# Fitting a minibinder to the UPF0102 protein K1I37_09885

This site asks a binder to do two kinds of chemistry at once. Nonpolar side chains from the target's helices and strands offer surface to bury, while the backbone groups and charged residues among them need polar partners if they are to give up their water. The target is UPF0102 protein K1I37_09885 from Alicyclobacillus, and the binder is a 63-residue helical miniprotein. All structures and binding changes here are computational predictions, not experimental observations.

Target sequence: MSINSGRSPSSVGRQGERIVCDYLHKCLGWDVVDRNVRTRFGELDIVAHTPGKYIFVEVKTRTSARFGSPIDAVTPLKSLRLMQQSCAYFATRAIVPDAFDICLDVVGITLARDSGALTSLVHTRLLP

Starting binder: MRRTREELEQEHLDIYEEFRRKFPNNEIFRFDGPLGDTEEIEKSEEYKDIKRRFQRVFREMMR

Co-folded model of the target and the binder:
Amino acid sequence: MSINSGRSPSSVGRQGERIVCDYLHKCLGWDVVDRNVRTRFGELDIVAHTPGKYIFVEVKTRTSARFGSPIDAVTPLKSLRLMQQSCAYFATRAIVPDAFDICLDVVGITLARDSGALTSLVHTRLLP
Amino acid sequence: MRRTREELEQEHLDIYEEFRRKFPNNEIFRFDGPLGDTEEIEKSEEYKDIKRRFQRVFREMMR
């Protein structure tokens, strides 16, 4: 008999996104308006809003204690994909971009492997 | 004549690399160490120029 939990890196990623959404709302006061949005250029993890701004947040979740910035995992090509995804987000919703700016952000978090406790959170602006 | 999609994508890449080079420690919040200097950085003319150029690329891509 095979035991397949289905709990793998994707389960950790969903936990990480919930933690980041709580951080954005409770610590920064940002309005999380969408999550896990599929576009033809890939999936947006979190879409947040503040007056005059939409912020597209990439979430990087890991379970090892590593020192470093989440920005190190974002290549120039990946930043372009985030831009393309954000444009598609507005186009499919018929949102006219004249009244706001966008930001591209990354949040890297580390969770303890056994407890799932948050041990590190680093929030970096990729493009202002 | 408007810029092509390819021209806009290249400018995005150039802006990103410039931003990372000029402002490598642009952190909004950090739990596991000292905070970055984001508020001070945002006042510089170099940061404002990069922001204006990025927002223009975004708006042109949306046209």
């Amino acid at each position: 008999m095979s035991i397949n939990s289905g709990r793998s890196p994707s389960s950790v990623g969903r936990q990480g996104e919930r933690i980041v959404c709580d951080y954005l709302h409770k610590c920064l006061g940002w309005d999380v308006v969408d999550r896990n949005v599929r576009t033809r250029f890939g999936e947006l993890d979190i879409v947040a809003h503040t007056p005059g701004k939409y912020i597209f947040v990439e979430v990087k979740t890991r379970t090892s204690a590593r020192f470093g910035s989440p920005i190190d995992a974002v290549t120039p090509l990946k930043s372009l994909r985030l831009m393309q995804q954000s444009c598609a987000y507005f186009a499919t919703r018929a949102i006219v971009p004249d009244a706001f700016d966008i930001c591209l952000d990354v949040v890297g978090i580390t969770l303890a492997r056994d407890s799932g406790a948050l041990t590190s959170l680093v929030h970096t602006r990729l493009l202002p | 004549m408007r810029r092509t999609r390819e021209e806009l994508e290249q400018e995005h890449l150039d802006i990103y690399e410039e931003f990372r080079r000029k402002f490598p420690n642009n952190e909004i919040f950090r739990f596991d160490g000292p905070l970055g200097d984001t508020e001070e950085i945002e006042k510089s003319e170099e940061y404002k120029d990069i922001k204006r150029r990025f927002q223009r690329v975004f708006r042109e891509m949306m046209r």

Each candidate is made from the parent sequence, meaning the best design so far, and compared with it. Mutations always refer to the binder.

## The strand-pairing loop and helix 3

The E27N+D32E variant shows reduced predicted binding. Both positions lie in the binder loop that runs alongside a target strand. E27 rests against target V122, whereas N27 hydrogen-bonds to target T124. The longer E32 still touches target S120 but loses the hydrogen bond that aspartate made there. Either change could be responsible, and neither is kept.

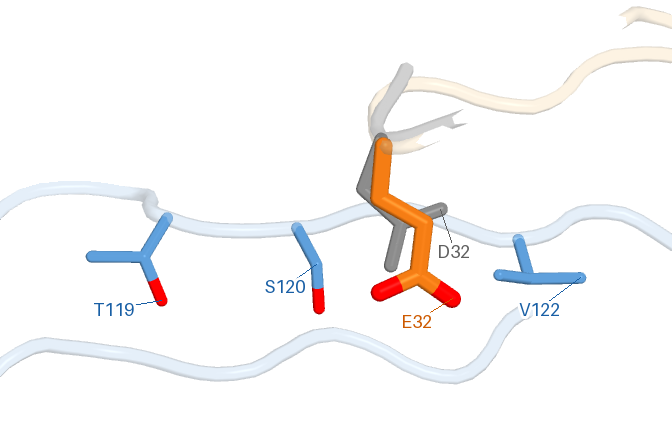
D32E near target T119, S120 and V122, with the old side chain in gray, the new one in orange and target residues in blue. Only one of the repeated predictions is pictured each time, with dashes for its possible hydrogen bonds; the text counts only contacts that most of the models share.

Against the parent sequence, Y47F+F58M is predicted to lose heavily on binding. In helix 3, position 47 keeps its contact with target P128 without the hydroxyl. F58 spans a nonpolar patch formed by target M83, C87, F90, P97, F100 and I102, of which methionine reaches only M83 and I102. Nearby binder F54 also loses some packing. Poorer coverage of this patch is the likelier cause.

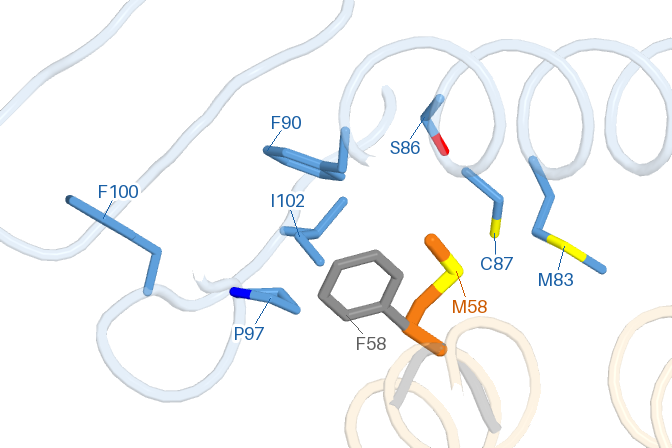
F58M among target M83, C87, F90, P97, F100 and I102.

For F29V+P34E, predicted binding moves upward. The smaller V29 preserves the loop's packing against target Y23 and L121 and its backbone hydrogen bond to target H123. Position 34 has no lasting contact with the target before or after, and binder R30, F31 and D32 actually shed interactions, so the contacts do not explain the gain. Valine's preference for an extended backbone may help. Both mutations enter the parent sequence.

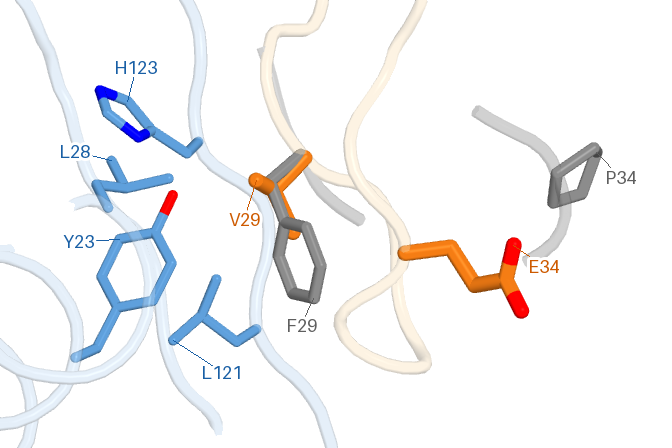
F29V and P34E, shown with target Y23, L28, L121 and H123.

## The helical faces around target M83 and L127

In silico, the affinity of F19W+V57Y is on par with the parent sequence. In helix 1, W19 covers target R125 through P128 as phenylalanine did, and adds hydrogen bonds to the backbone of R125 and L126. In helix 3, Y57 settles against target M83, which valine only grazed. Binder L13 and E17 lose contacts with target L80 and P76, respectively, perhaps offsetting these additions. The parent sequence stays.

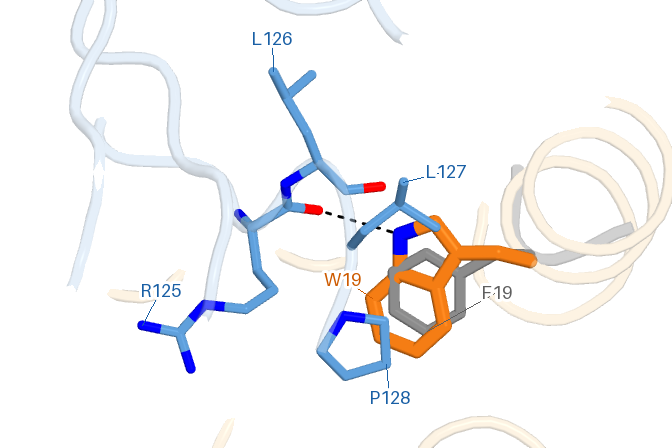
F19W beside target R125, L126, L127 and P128.

The F54V+M61R variant shows weaker modelled binding and is dropped. F54 bridges target M83, I102 and L104 to the C-terminal L127 and P128, but valine reaches only the terminal residues. R61 keeps methionine's contact with target C87 and loses M83. A new salt bridge between binder E42 and target R125, along with regained loop packing, appears insufficient to repay the lost nonpolar burial.

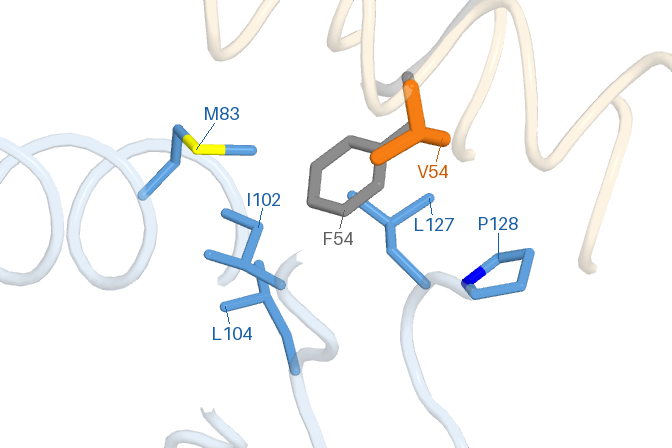
F54V with target M83, I102, L104, L127 and P128.

Compared with the parent sequence, I50K+F58N is expected to lose by a wide margin. K50 gives up isoleucine's contact with target P128. N58 retains target M83 and I102 but lets go of C87, F90, P97 and F100. A small amide that is costly to dehydrate seems a poor substitute for a ring here, although the two helix 3 mutations cannot be weighed separately. Neither is retained.

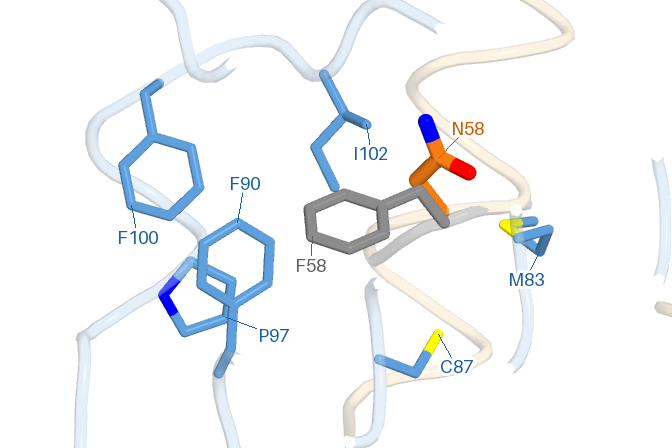
F58N facing target M83, C87, F90, P97, F100 and I102.

For I15V+Y16A, predicted binding moves in neither direction. Position 15 in helix 1 only brushes target L127 with either side chain. A16 still meets target P76 and L127, but loses tyrosine's packing with S79 and L126 and its hydrogen bond to the V74 backbone. The tyrosine may matter less than its contacts suggest, or new packing of binder F31 against target L118 and L121 may compensate. The parent sequence is unchanged.

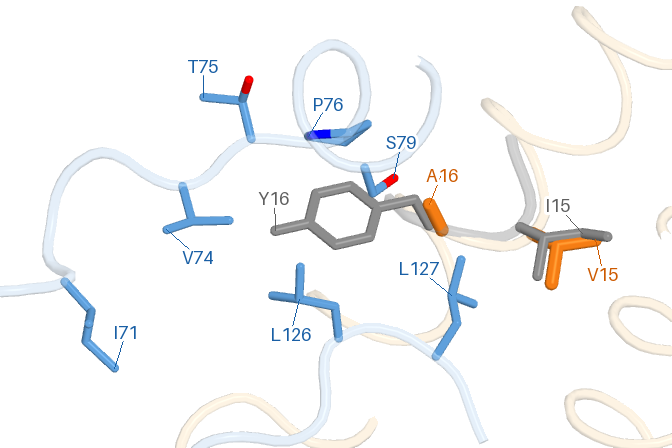
Y16A and I15V near target V74, P76, S79, L126 and L127.

The computed affinity of F54M+R59K declines relative to the parent sequence. M54 holds target M83 and L127 but loses I102, L104 and P128. In the parent, R59 forms salt bridges with target D98 and D101 and a hydrogen bond to the F100 backbone, whereas lysine only skims that region. Charge alone apparently cannot reproduce the guanidinium's interactions. Either loss could explain the decline, and the pair is set aside.

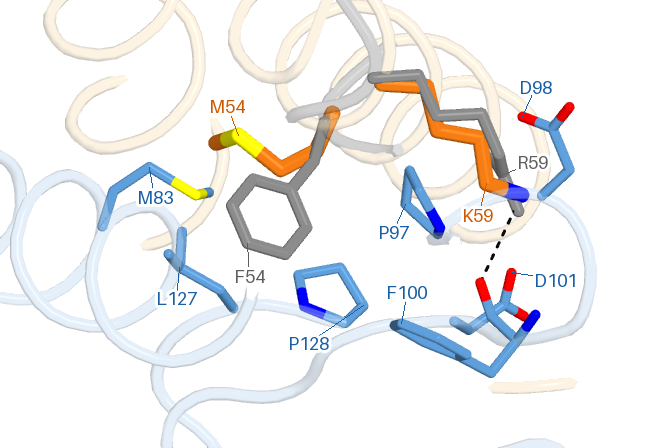
F54M and R59K with target M83, D98, F100, D101, L127 and P128.

## The target's C-terminal segment and the P76 surface

The E27Q+Y47F variant shows essentially unchanged predicted binding and is not adopted. In the loop, Q27 leaves target V122 and makes only glancing contact with H123. F47 sits against target P128 just as tyrosine does. Seeing Y47F in a neutral pair strengthens the suspicion that F58M drove the earlier large loss.

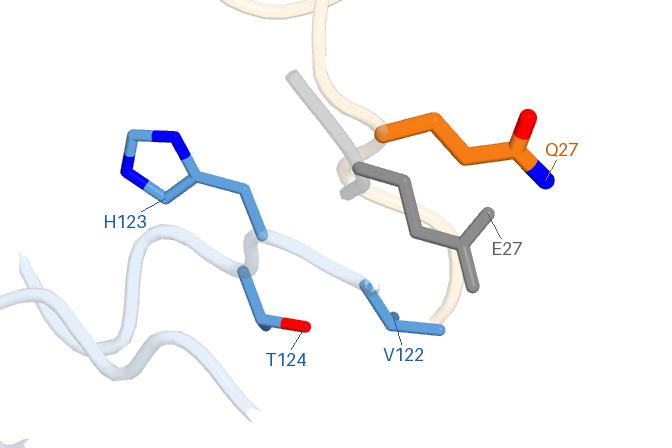
E27Q alongside target V122, H123 and T124.

Against the parent sequence, Y16W+F19L is a predicted tie. W16 loses the hydrogen bond to target V74 but spreads over V74 and T75. L19 withdraws from target R125, L126 and P128, keeping only L127, while binder R20 picks up hydrogen bonds to the R125 and L126 backbone. Helix 1 seems able to redistribute its contacts at little cost. The parent sequence stands.

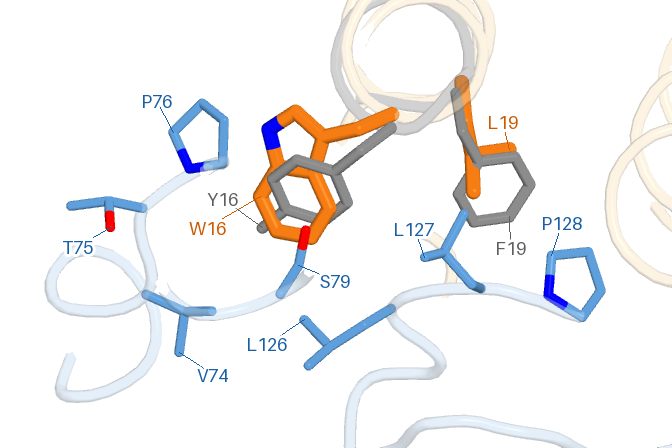
Y16W and F19L with target V74, T75, P76, S79 and L126 through P128.

With Y16L+F58T, modelled binding goes sharply downward. L16 keeps only target P76 and L127, much as alanine did in a neutral candidate. T58, like methionine and asparagine before it, touches only target M83 and I102. Binder H12 also loses interactions with target S79 and L80. The recurring pattern points toward removal of the F58 ring as the main cost, and the candidate is discarded.

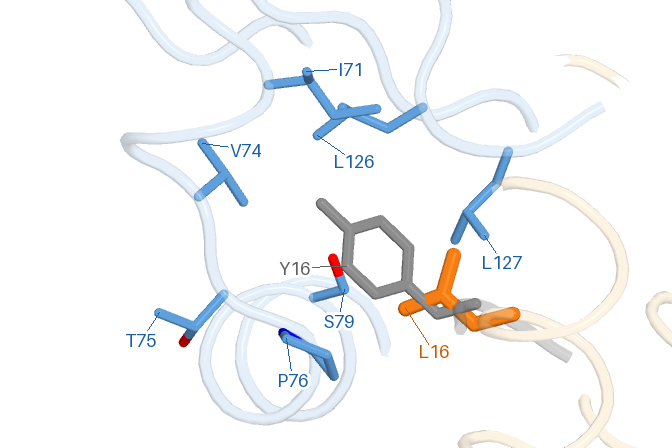
Y16L near target V74, P76, S79, L126 and L127.

In silico, Y16L+V29M has about the same affinity as the parent sequence. Here L16 touches only target L127. In the loop, M29 loses target L121 but keeps Y23 and the backbone hydrogen bond to H123. Leucine at 16 is thus tolerated with F58 present, which further implicates F58T in the preceding candidate. Neither mutation is carried forward.

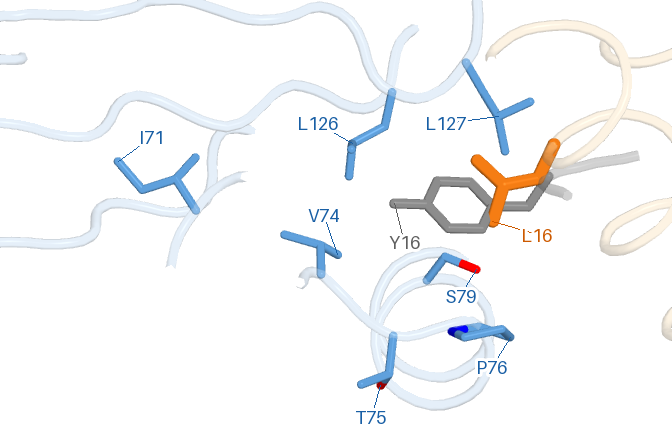
Y16L shown with target I71, V74, T75, P76, S79, L126 and L127.

## The margins of the interface

The E9K+R20Q variant shows no clear change in predicted binding. In helix 1, K9 still lies against target L80 but loses glutamate's hydrogen bond to Q84. Q20 trades arginine's contact with target I71 and salt bridge to D72 for a hydrogen bond to the L126 backbone. Such polar interactions compete with water and may contribute little net energy. The parent sequence remains.

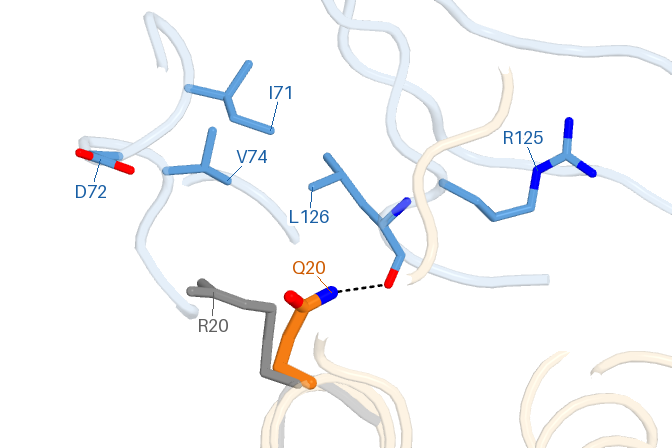
R20Q among target I71, D72, V74, R125 and L126.

Set against the parent sequence, E17Y+R20V is expected to tie on binding. Y17 rests on target P76 as glutamate did, while the short V20 loses target I71 and D72 without finding another steady partner. This again suggests that the arginine's salt bridge is dispensable. The pair is not kept.

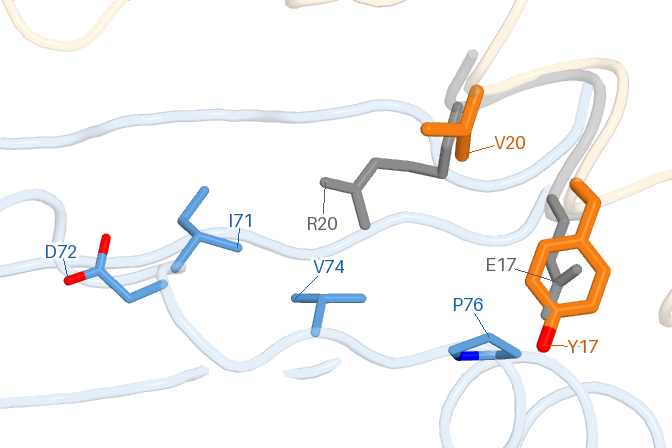
R20V and E17Y with target I71, D72, V74 and P76.

For V57R+M61S, the predicted direction of binding is downward. Near the end of helix 3, R57 only grazes target M83, as valine did. Serine turns methionine's packing against target M83 and C87 into marginal contact. Reduced burial at 61 is a plausible cause, though the new charge at 57 may also contribute. Both mutations are dropped.

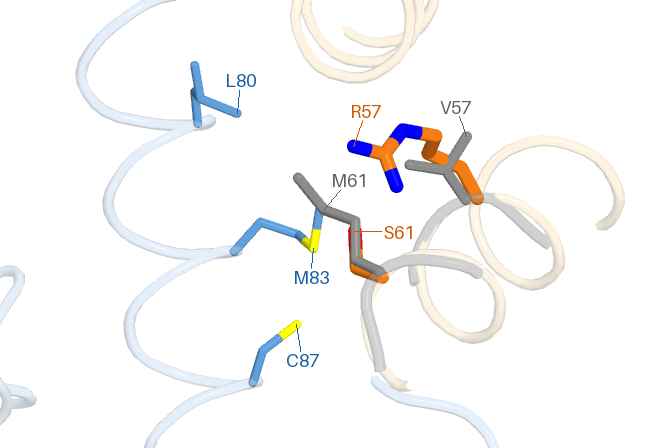
M61S and V57R beside target L80, M83 and C87.

The computed affinity of F31P+M61T improves over the parent sequence. In the loop, F31 touches target S120 and makes a backbone hydrogen bond with L121. Proline, which has no backbone NH, gives up both and lies against target V122. T61 keeps target C87 but releases M83, and binder E17, N26 and E27 also lose contacts, so the gain is not evident from contacts alone. Proline may stiffen the loop in a useful shape, but neither mutation is tested alone. Both join the parent sequence.

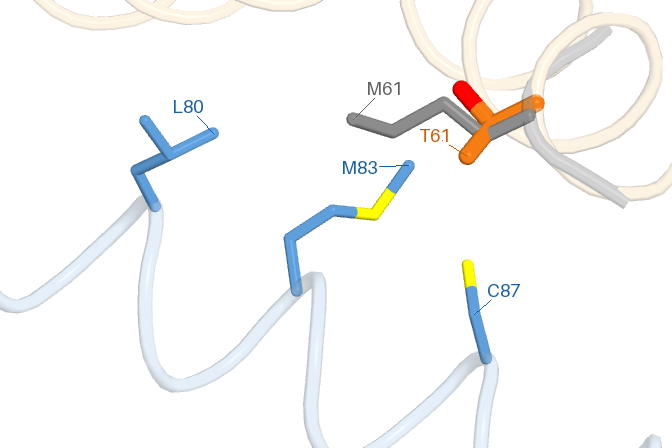
M61T next to target L80, M83 and C87.

The F19M+R20K variant shows about the same modelled binding as the updated parent sequence. M19 keeps target P128 but loses R125, L126 and L127, and K20 leaves target I71. Binder I15 now reaches target L127, and binder N26 hydrogen-bonds to the target R125 backbone, possibly making up the difference. These mutations are not adopted.

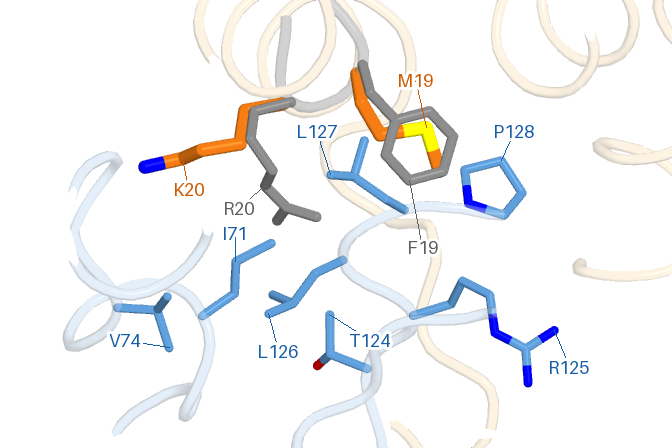
F19M and R20K with target I71, V74 and T124 through P128.

## The interface as a whole

The best design is F29V+F31P+P34E+M61T. It is predicted to bind better than the starting binder, and its interface is modelled with confidence.

Final binder: MRRTREELEQEHLDIYEEFRRKFPNNEIVRPDGELGDTEEIEKSEEYKDIKRRFQRVFRETMR

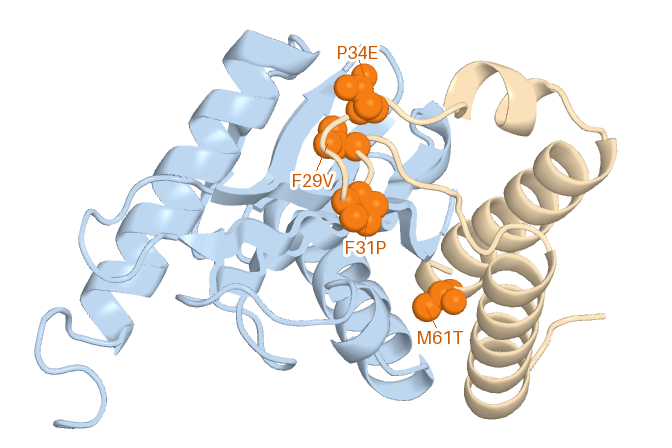
The final complex, with the target in pale blue, the binder in pale orange and side chains that differ from the start as orange spheres.

The predictions favor, above all, an aromatic core on binder helix 3. F58 covers the target patch around M83, C87, F90, P97 and I102, and every candidate replacing it fares far worse. F54 links that patch to the target's C terminus, and candidates with valine or methionine there also lose ground. Beside this core, the predictions lean toward arginine at binder 59, facing target D98 and D101, and a residue at 61 that still meets target C87, such as threonine or methionine. All of these assignments are inferred from paired mutations.

In the binder loop, the favored designs keep backbone pairing between positions 28 and 29 and target H123. Compact valine at 29 and proline at 31 both fit, although they share credit with E34 and T61, respectively. Binder helix 1 is more permissive: positions 9, 15, 16, 17, 19 and 20 all accept substitutions, and larger aromatics bring no clear predicted gain. Binder H12 hydrogen-bonds to target S79 and L80, but its importance is untested.

The predictions argue against flexible or small polar replacements for binder F58, against removing the ring at 54, and against assuming that lysine can stand in for arginine at 59. They favor keeping the target's nonpolar patch well covered, with a loop paired along the neighboring strand.